The starting design is a 65-residue minibinder with three helices, set against an NADH pyrophosphatase from Bacillales. All structures and effects described here are computed predictions, and real binding may differ.

Target: MERVDVVYALILDETEEKILMVQNIKHDNWSMPGGAVEAGETLTEAVIREAREETGLTIEAGDILAVNEAFMERFNHHTIFFTFMARVVGGEILIQDTETIADTAWMSIDEADKWMPYHKTGIRSLLEKAVPYTFQGVEKY

Starting design: MEGLTKEELLKKLREEFEDIMFESGQMPPVSGMTNEEFLEILEKLGELNKDIRNVAKRFQEVENR

Predicted starting complex, target first:
Amino acid sequence: MERVDVVYALILDETEEKILMVQNIKHDNWSMPGGAVEAGETLTEAVIREAREETGLTIEAGDILAVNEAFMERFNHHTIFFTFMARVVGGEILIQDTETIADTAWMSIDEADKWMPYHKTGIRSLLEKAVPYTFQGVEKY
Amino acid sequence: MEGLTKEELLKKLREEFEDIMFESGQMPPVSGMTNEEFLEILEKLGELNKDIRNVAKRFQEVENR
């Protein structure tokens, strides 16, 4: 089974009451910006790249809010999903990945929760229980 | 579809939901949930999304057999 790492950014607005969501052209579903980690990327490099591609924004990734794990047998994937807390540090909304992303929206946390019921305790609970992420660097041993 | 058991039909509907989620960049499967827990998720998302609503309706019809 192939290991696949996926990252999501929970991007808070300045009020910390809304998060940025993206609408996928397929099925018109809304989700947090994110996608698969590419070869040679750290998790935070991937989530920053995905946010830029899908929203045009430059973000700073912070703590880990959730780690989800699945065996996706039909796709031959062993997937681990990392959800990062994030904040905007630059850029303007401009969708670069127009073949995949149809729209963006700032949603209240409660509205965004409705699109992600697989977070059983809700997004607000995740924000209260964040844990640190640390890139330890490169060790040449 | 002919000759499929109730369990096989429900499995195909779970796979259909997984495909919708995967194709739209959402977090993947709910395997390991009971049918009752899974239907609850389908119903919540079905309030927002017509494709998922269709799966929810068909899932409930099969489960009620």

On binder helix 1, E15, E18 and D19 gather around target R74, while F22 rests on target M72 and F75. The loop that follows makes backbone hydrogen bonds to target Y8 and lies against target Y118. On helix 2, I41, L45 and L48 cover the target's K114, W115 and P117. Further along, binder N49 and D51 hydrogen-bond to target H27.

## Trial 1: The loop and the tail

Once M27G + P28V + R65Q is introduced, the predicted interaction strengthens. Glycine gives up the methionine's packing against target Y8, N68, F81 and Y118, while binder position 28 moves from target M72 to Y118. Q65 has no steady contact. Lost packing hardly explains a gain, but a more flexible loop may settle better. All three swaps are carried forward as the best design so far.

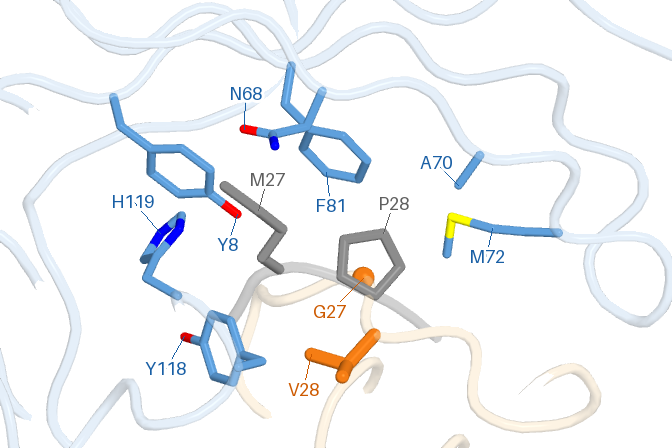
M27G + P28V near target Y8, M72, F81 and Y118, with old side chains gray, new ones orange and target residues blue. The close-ups each come from a single predicted structure, whose polar contacts are dashed; a bond that most other predictions lack is treated as absent in the text.

## Trial 2: Two lysines and a leucine

With E15K + Q26K + I52L, predicted affinity falls sharply. Binder position 15 loses target R74, plausibly through charge repulsion. The lysine at binder position 26 leaves target S31 and Y118 for G34 and a salt bridge with E54, and the pose shifts. L52 makes no lasting contact. The swaps are dropped: a new salt bridge need not mean a better interface.

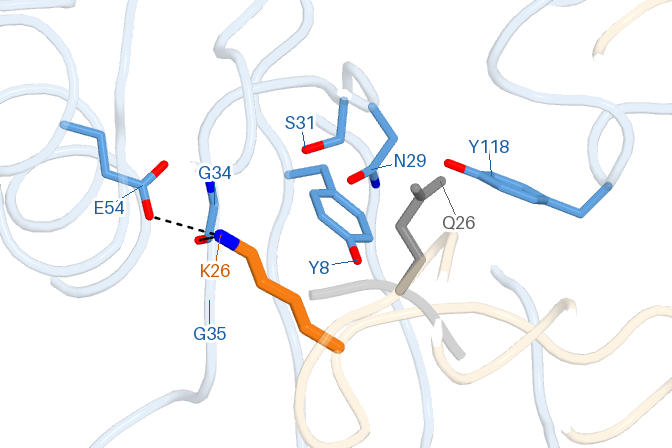
Q26K among target S31, G34, E54 and Y118.

## Trial 3: Three hydrophobic positions

For F22I + I41T + L45E, predicted binding heads steeply downward. I22 keeps target M72 and F75 but misses H77, T41 lets go of target Y118, and E45 loses target W115. Smaller or more polar side chains probably cover these rings less well. None is kept.

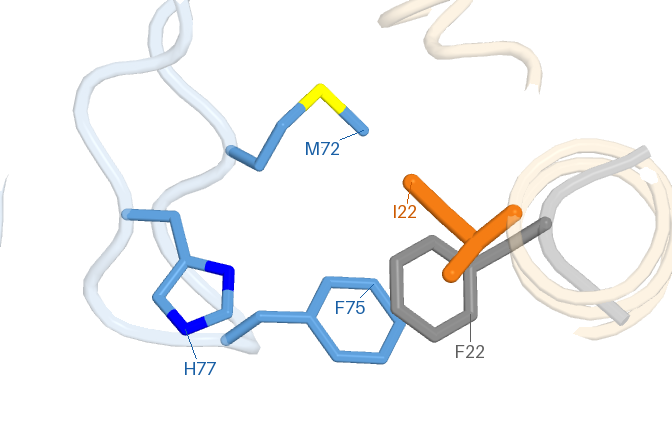
F22I beside target M72, F75 and H77.

## Trial 4: Rings for acids

The interface with E15F + D19H + E37Y is predicted to be worse than that of the best design so far. F15 still leans on target R74, but that arginine loses its salt bridges to binder positions 18 and 19. Y37 only grazes the target. Packing seems a poor substitute for charge pairing here, and the swaps are set aside.

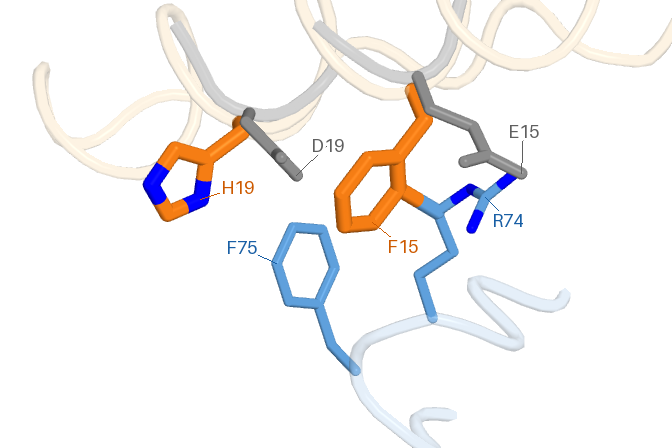
E15F + D19H beside target R74 and F75.

## Trial 5: Shorter side chains

Adding E15D + I20S + L45A is expected to make binding much weaker. The original residues touch target R74, H27, W115 and P117. The variant cannot be placed reliably, so its contacts are unknown, though trimming three separate supports may be too much. It is discarded.

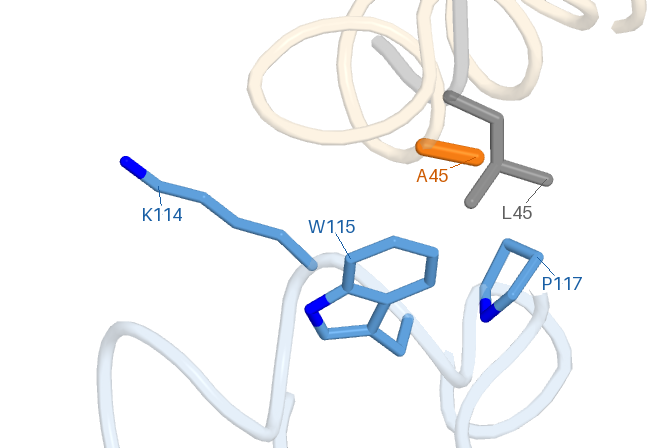
L45A near target K114, W115 and P117.

## Trial 6: In and around the loop

Under I20E + G25K + P29I, the modelled interface becomes far weaker. Beforehand, I20 rests on target H27, the G25 backbone bonds to target Y8, and P29 meets target A70. Afterwards no dependable pose emerges. The new charges may be hard to accommodate, but no contacts are available to confirm this. The swaps are dropped.

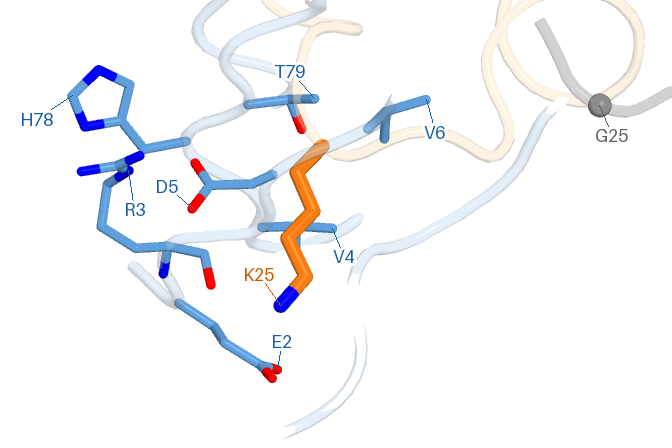
G25K laid onto the earlier design's pose, near target V4, D5 and V6.

## Trial 7: Three scattered positions

Once D19T + V28L + A56E is introduced, the predicted interaction weakens greatly, and the binder's placement becomes uncertain. Threonine cannot reproduce the salt bridge from D19 to target R74, and leucine may fit less well than valine against target Y118. A56 has no steady contact to lose. None is carried forward.

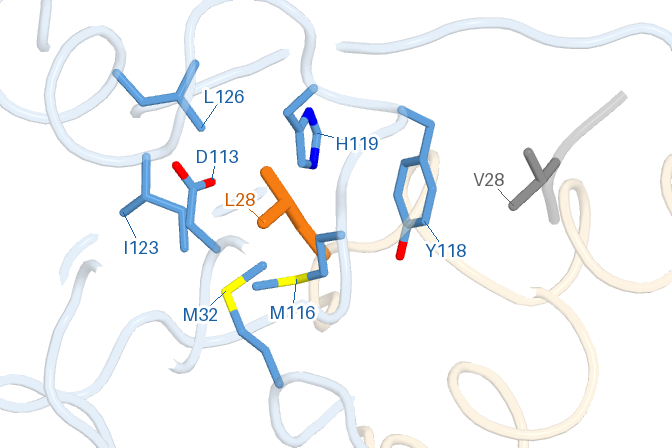
V28L laid onto the earlier design's pose, near target M116, Y118 and H119.

## Trial 8: Similar chemistry, different sizes

With E18D + L45F + N49S, computed affinity drops steeply. D18 still pairs with target R74, and F45 still covers target W115 and P117. S49 trades hydrogen bonds with target H27 and N29 for one with D28. Elsewhere, binder F22 loses target M72 and binder K44 loses target P117, suggesting that size changes disturb the wider fit. The swaps are rejected.

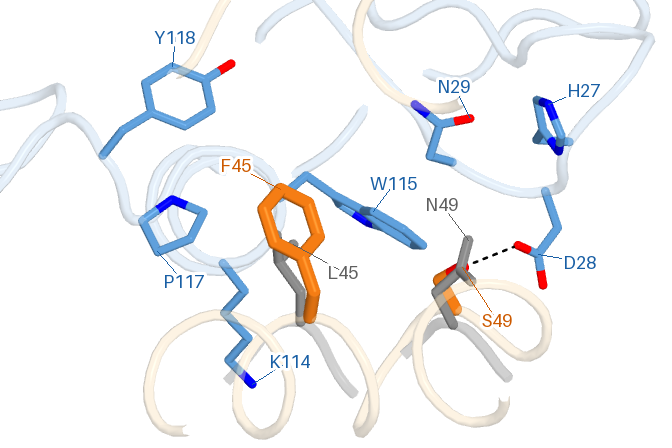
L45F + N49S near target H27, D28, N29, W115 and P117.

## Trial 9: Two aspartates and a glycine

For D19M + G25R + D51H, the predicted direction of binding is sharply downward, with no trustworthy pose. The swaps remove acidic partners of target R74 and H27 and put a large cation where glycine meets target Y8. Any of these could be responsible, and all are dropped.

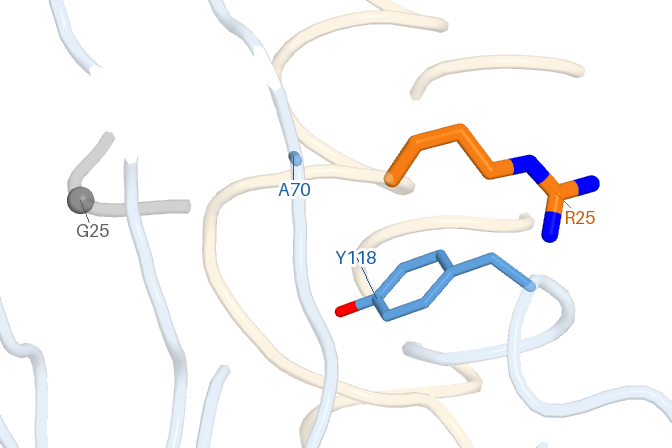
G25R laid onto the earlier design's pose, with target A70 and Y118.

## Trial 10: Two rings and a leucine

The modelled interface for I20H + G27Y + N49L is worse than that of the best design so far. Locally, H20 hydrogen-bonds to target H27 and N29, Y27 lies against target V6, M72 and F81, and L49 exchanges hydrogen bonds for packing. However, binder F22 loses target M72 and H77, and binder G25 loses target Y8. The tyrosine may be displacing its neighbours. The variant is set aside.

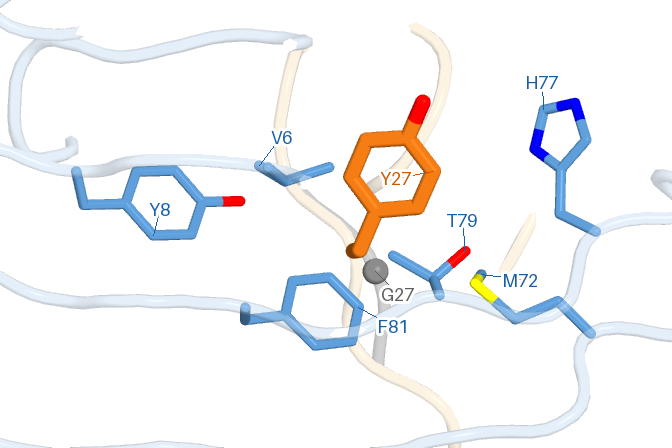
G27Y among target V6, Y8, M72 and F81.

## Trial 11: Three acids made neutral

Adding E15Q + E23L + D51T is predicted to loosen binding considerably. E15 normally contacts target R74, while E23 and D51 both hydrogen-bond to target H27. The variant finds no reliable position, perhaps because those acids help orient it. The acids stay.

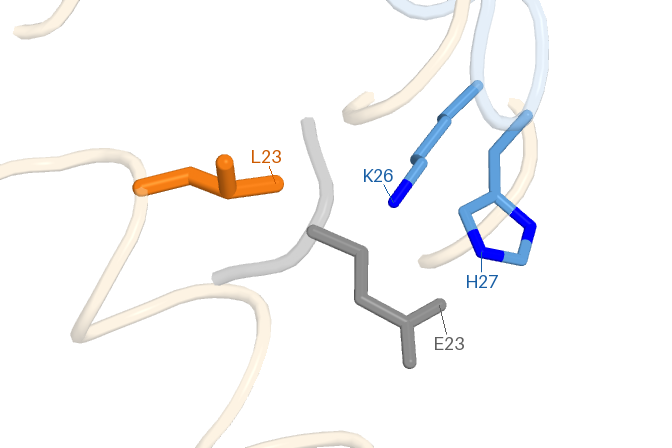
E23L laid onto the earlier design's pose, beside target K26 and H27.

## Trial 12: The loop and helix 2

Under Q26M + I41P + L45E, the interface is expected to become much weaker. M26 still touches target S31 but lacks the hydrogen bond to Y118, and E45 again loses target W115. P41 contacts target P117 and Y118, although proline may strain the helix. None is kept.

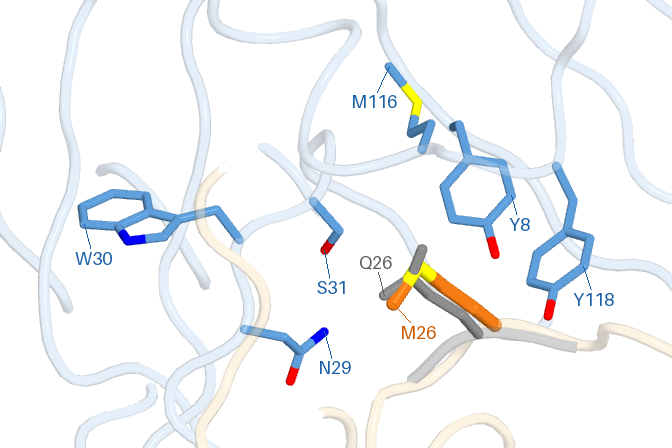
Q26M near target S31 and Y118.

## Trial 13: Redistributing bulk

Once F22A + G25L + L45G is introduced, the computed interaction weakens. A22 holds only target F75, and G45 loses target W115 and merely brushes P117. L25 keeps the backbone bond to target Y8 and adds packing on V6 and G35, so a side chain can fit there, at least in this variant. The lost bulk at binder positions 22 and 45 may outweigh it. All three are dropped.

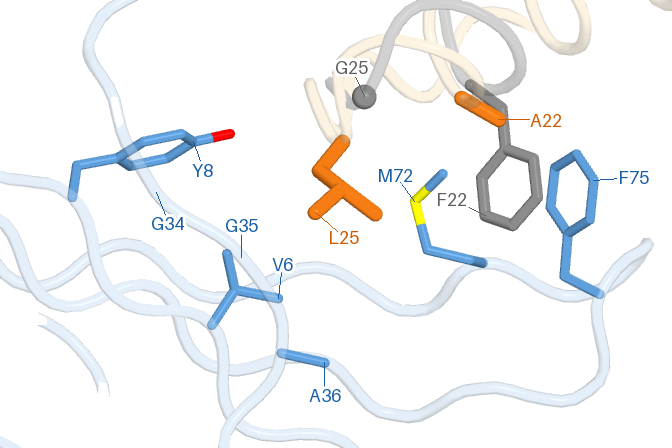
F22A + G25L near target V6, Y8, G35, M72 and F75.

## Trial 14: The loop and helix 3

With Q26T + P29V + R58K, predicted affinity rises. T26 packs against target Y118 where glutamine made a hydrogen bond, V29 retains target A70, and K58 has no steady contact. Binder M21 regains target Y118, and the backbone bond to target Y8 passes from binder G25 to G27. Compact branched residues may let the loop reseat. This becomes the best design so far.

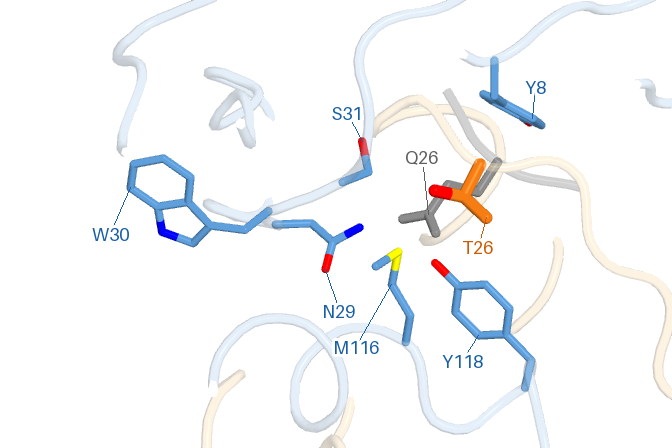
Q26T near target Y8, S31 and Y118.

## Trial 15: Outside the contact surface

For K11I + I52V + E63L, predicted binding moves upward. None of these positions steadily touches the target before or after, so direct contacts do not explain the gain. Elsewhere, binder S24 and N49 gain hydrogen bonds to target N24 and N29 respectively, and binder I41 reaches target P117, possibly through subtle changes in the helices. All three swaps are carried forward.

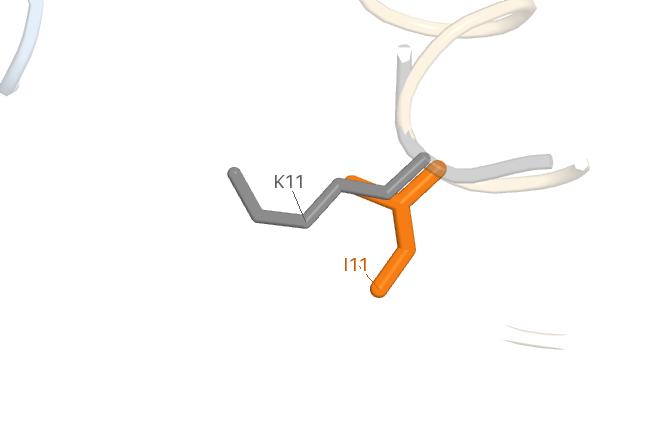
K11I, with no target residue close enough to be drawn.

## Trial 16: Methionine in the loop, swaps in helix 2

The interface with G27M + I41Q + K44I is predicted to be far worse than that of the best design so far. M27 reaches target M72 and F81, but the bond to target Y8 returns to binder G25, and binder F22 loses target M72, as it does alongside G27Y. Q41 gives up target Y118, and I44 moves from target P117 to K114. Both loop crowding and lost packing may contribute. The swaps are dropped.

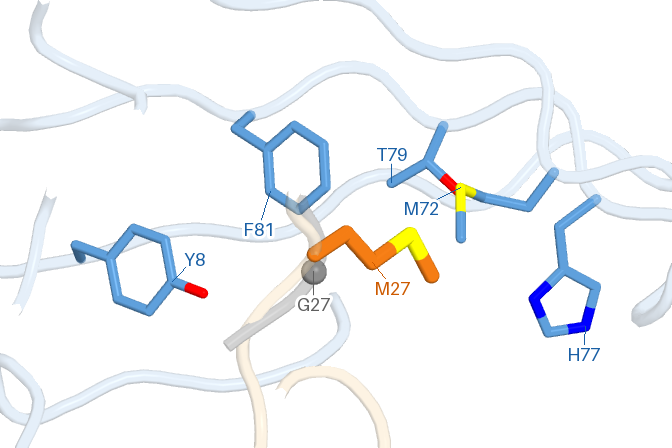
G27M among target Y8, M72 and F81.

## What this target wants

The best design overall comes from trial 15 and carries K11I + Q26T + M27G + P28V + P29V + I52V + R58K + E63L + R65Q. It is predicted to bind far better than the start, with a confidently placed interface.

Final design: MEGLTKEELLIKLREEFEDIMFESGTGVVVSGMTNEEFLEILEKLGELNKDVRNVAKKFQEVLNQ

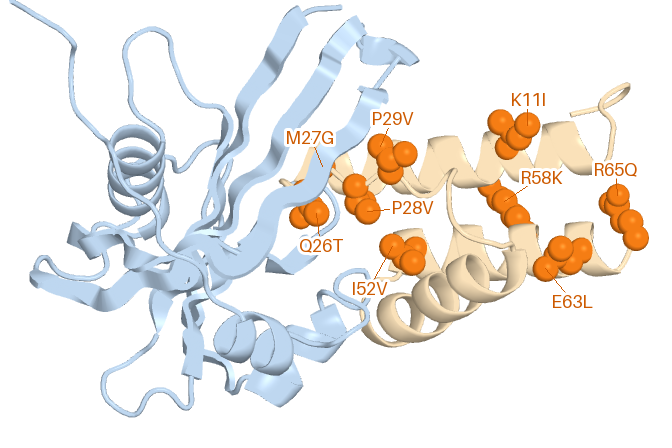
The final complex, with the target pale blue, the binder pale orange and side chains that differ from the start as orange spheres.

Because the swaps come in groups, preferences at single positions are inferences. The predictions favor acids at binder positions 15, 18 and 19 around target R74, and the hydrogen-bonding E23, N49 and D51 around target H27, with binder I20 packed alongside. They also favor hydrophobic cover: binder F22 on target M72 and F75, and binder I41, L45 and L48 across target K114, W115, P117 and Y118. Every variant that replaces L45 fares worse, whether the new residue is smaller, larger or charged.

In the binder loop, the predictions favor compact residues: glycines at 25 and 27, the latter offering its backbone to target Y8, T26 and V28 against target Y118, and V29 on target A70. They disfavor positive charges at binder positions 15, 25 and 26, bulk at 27, polar replacements at 41 and 45, and new contacts that come at the expense of established ones.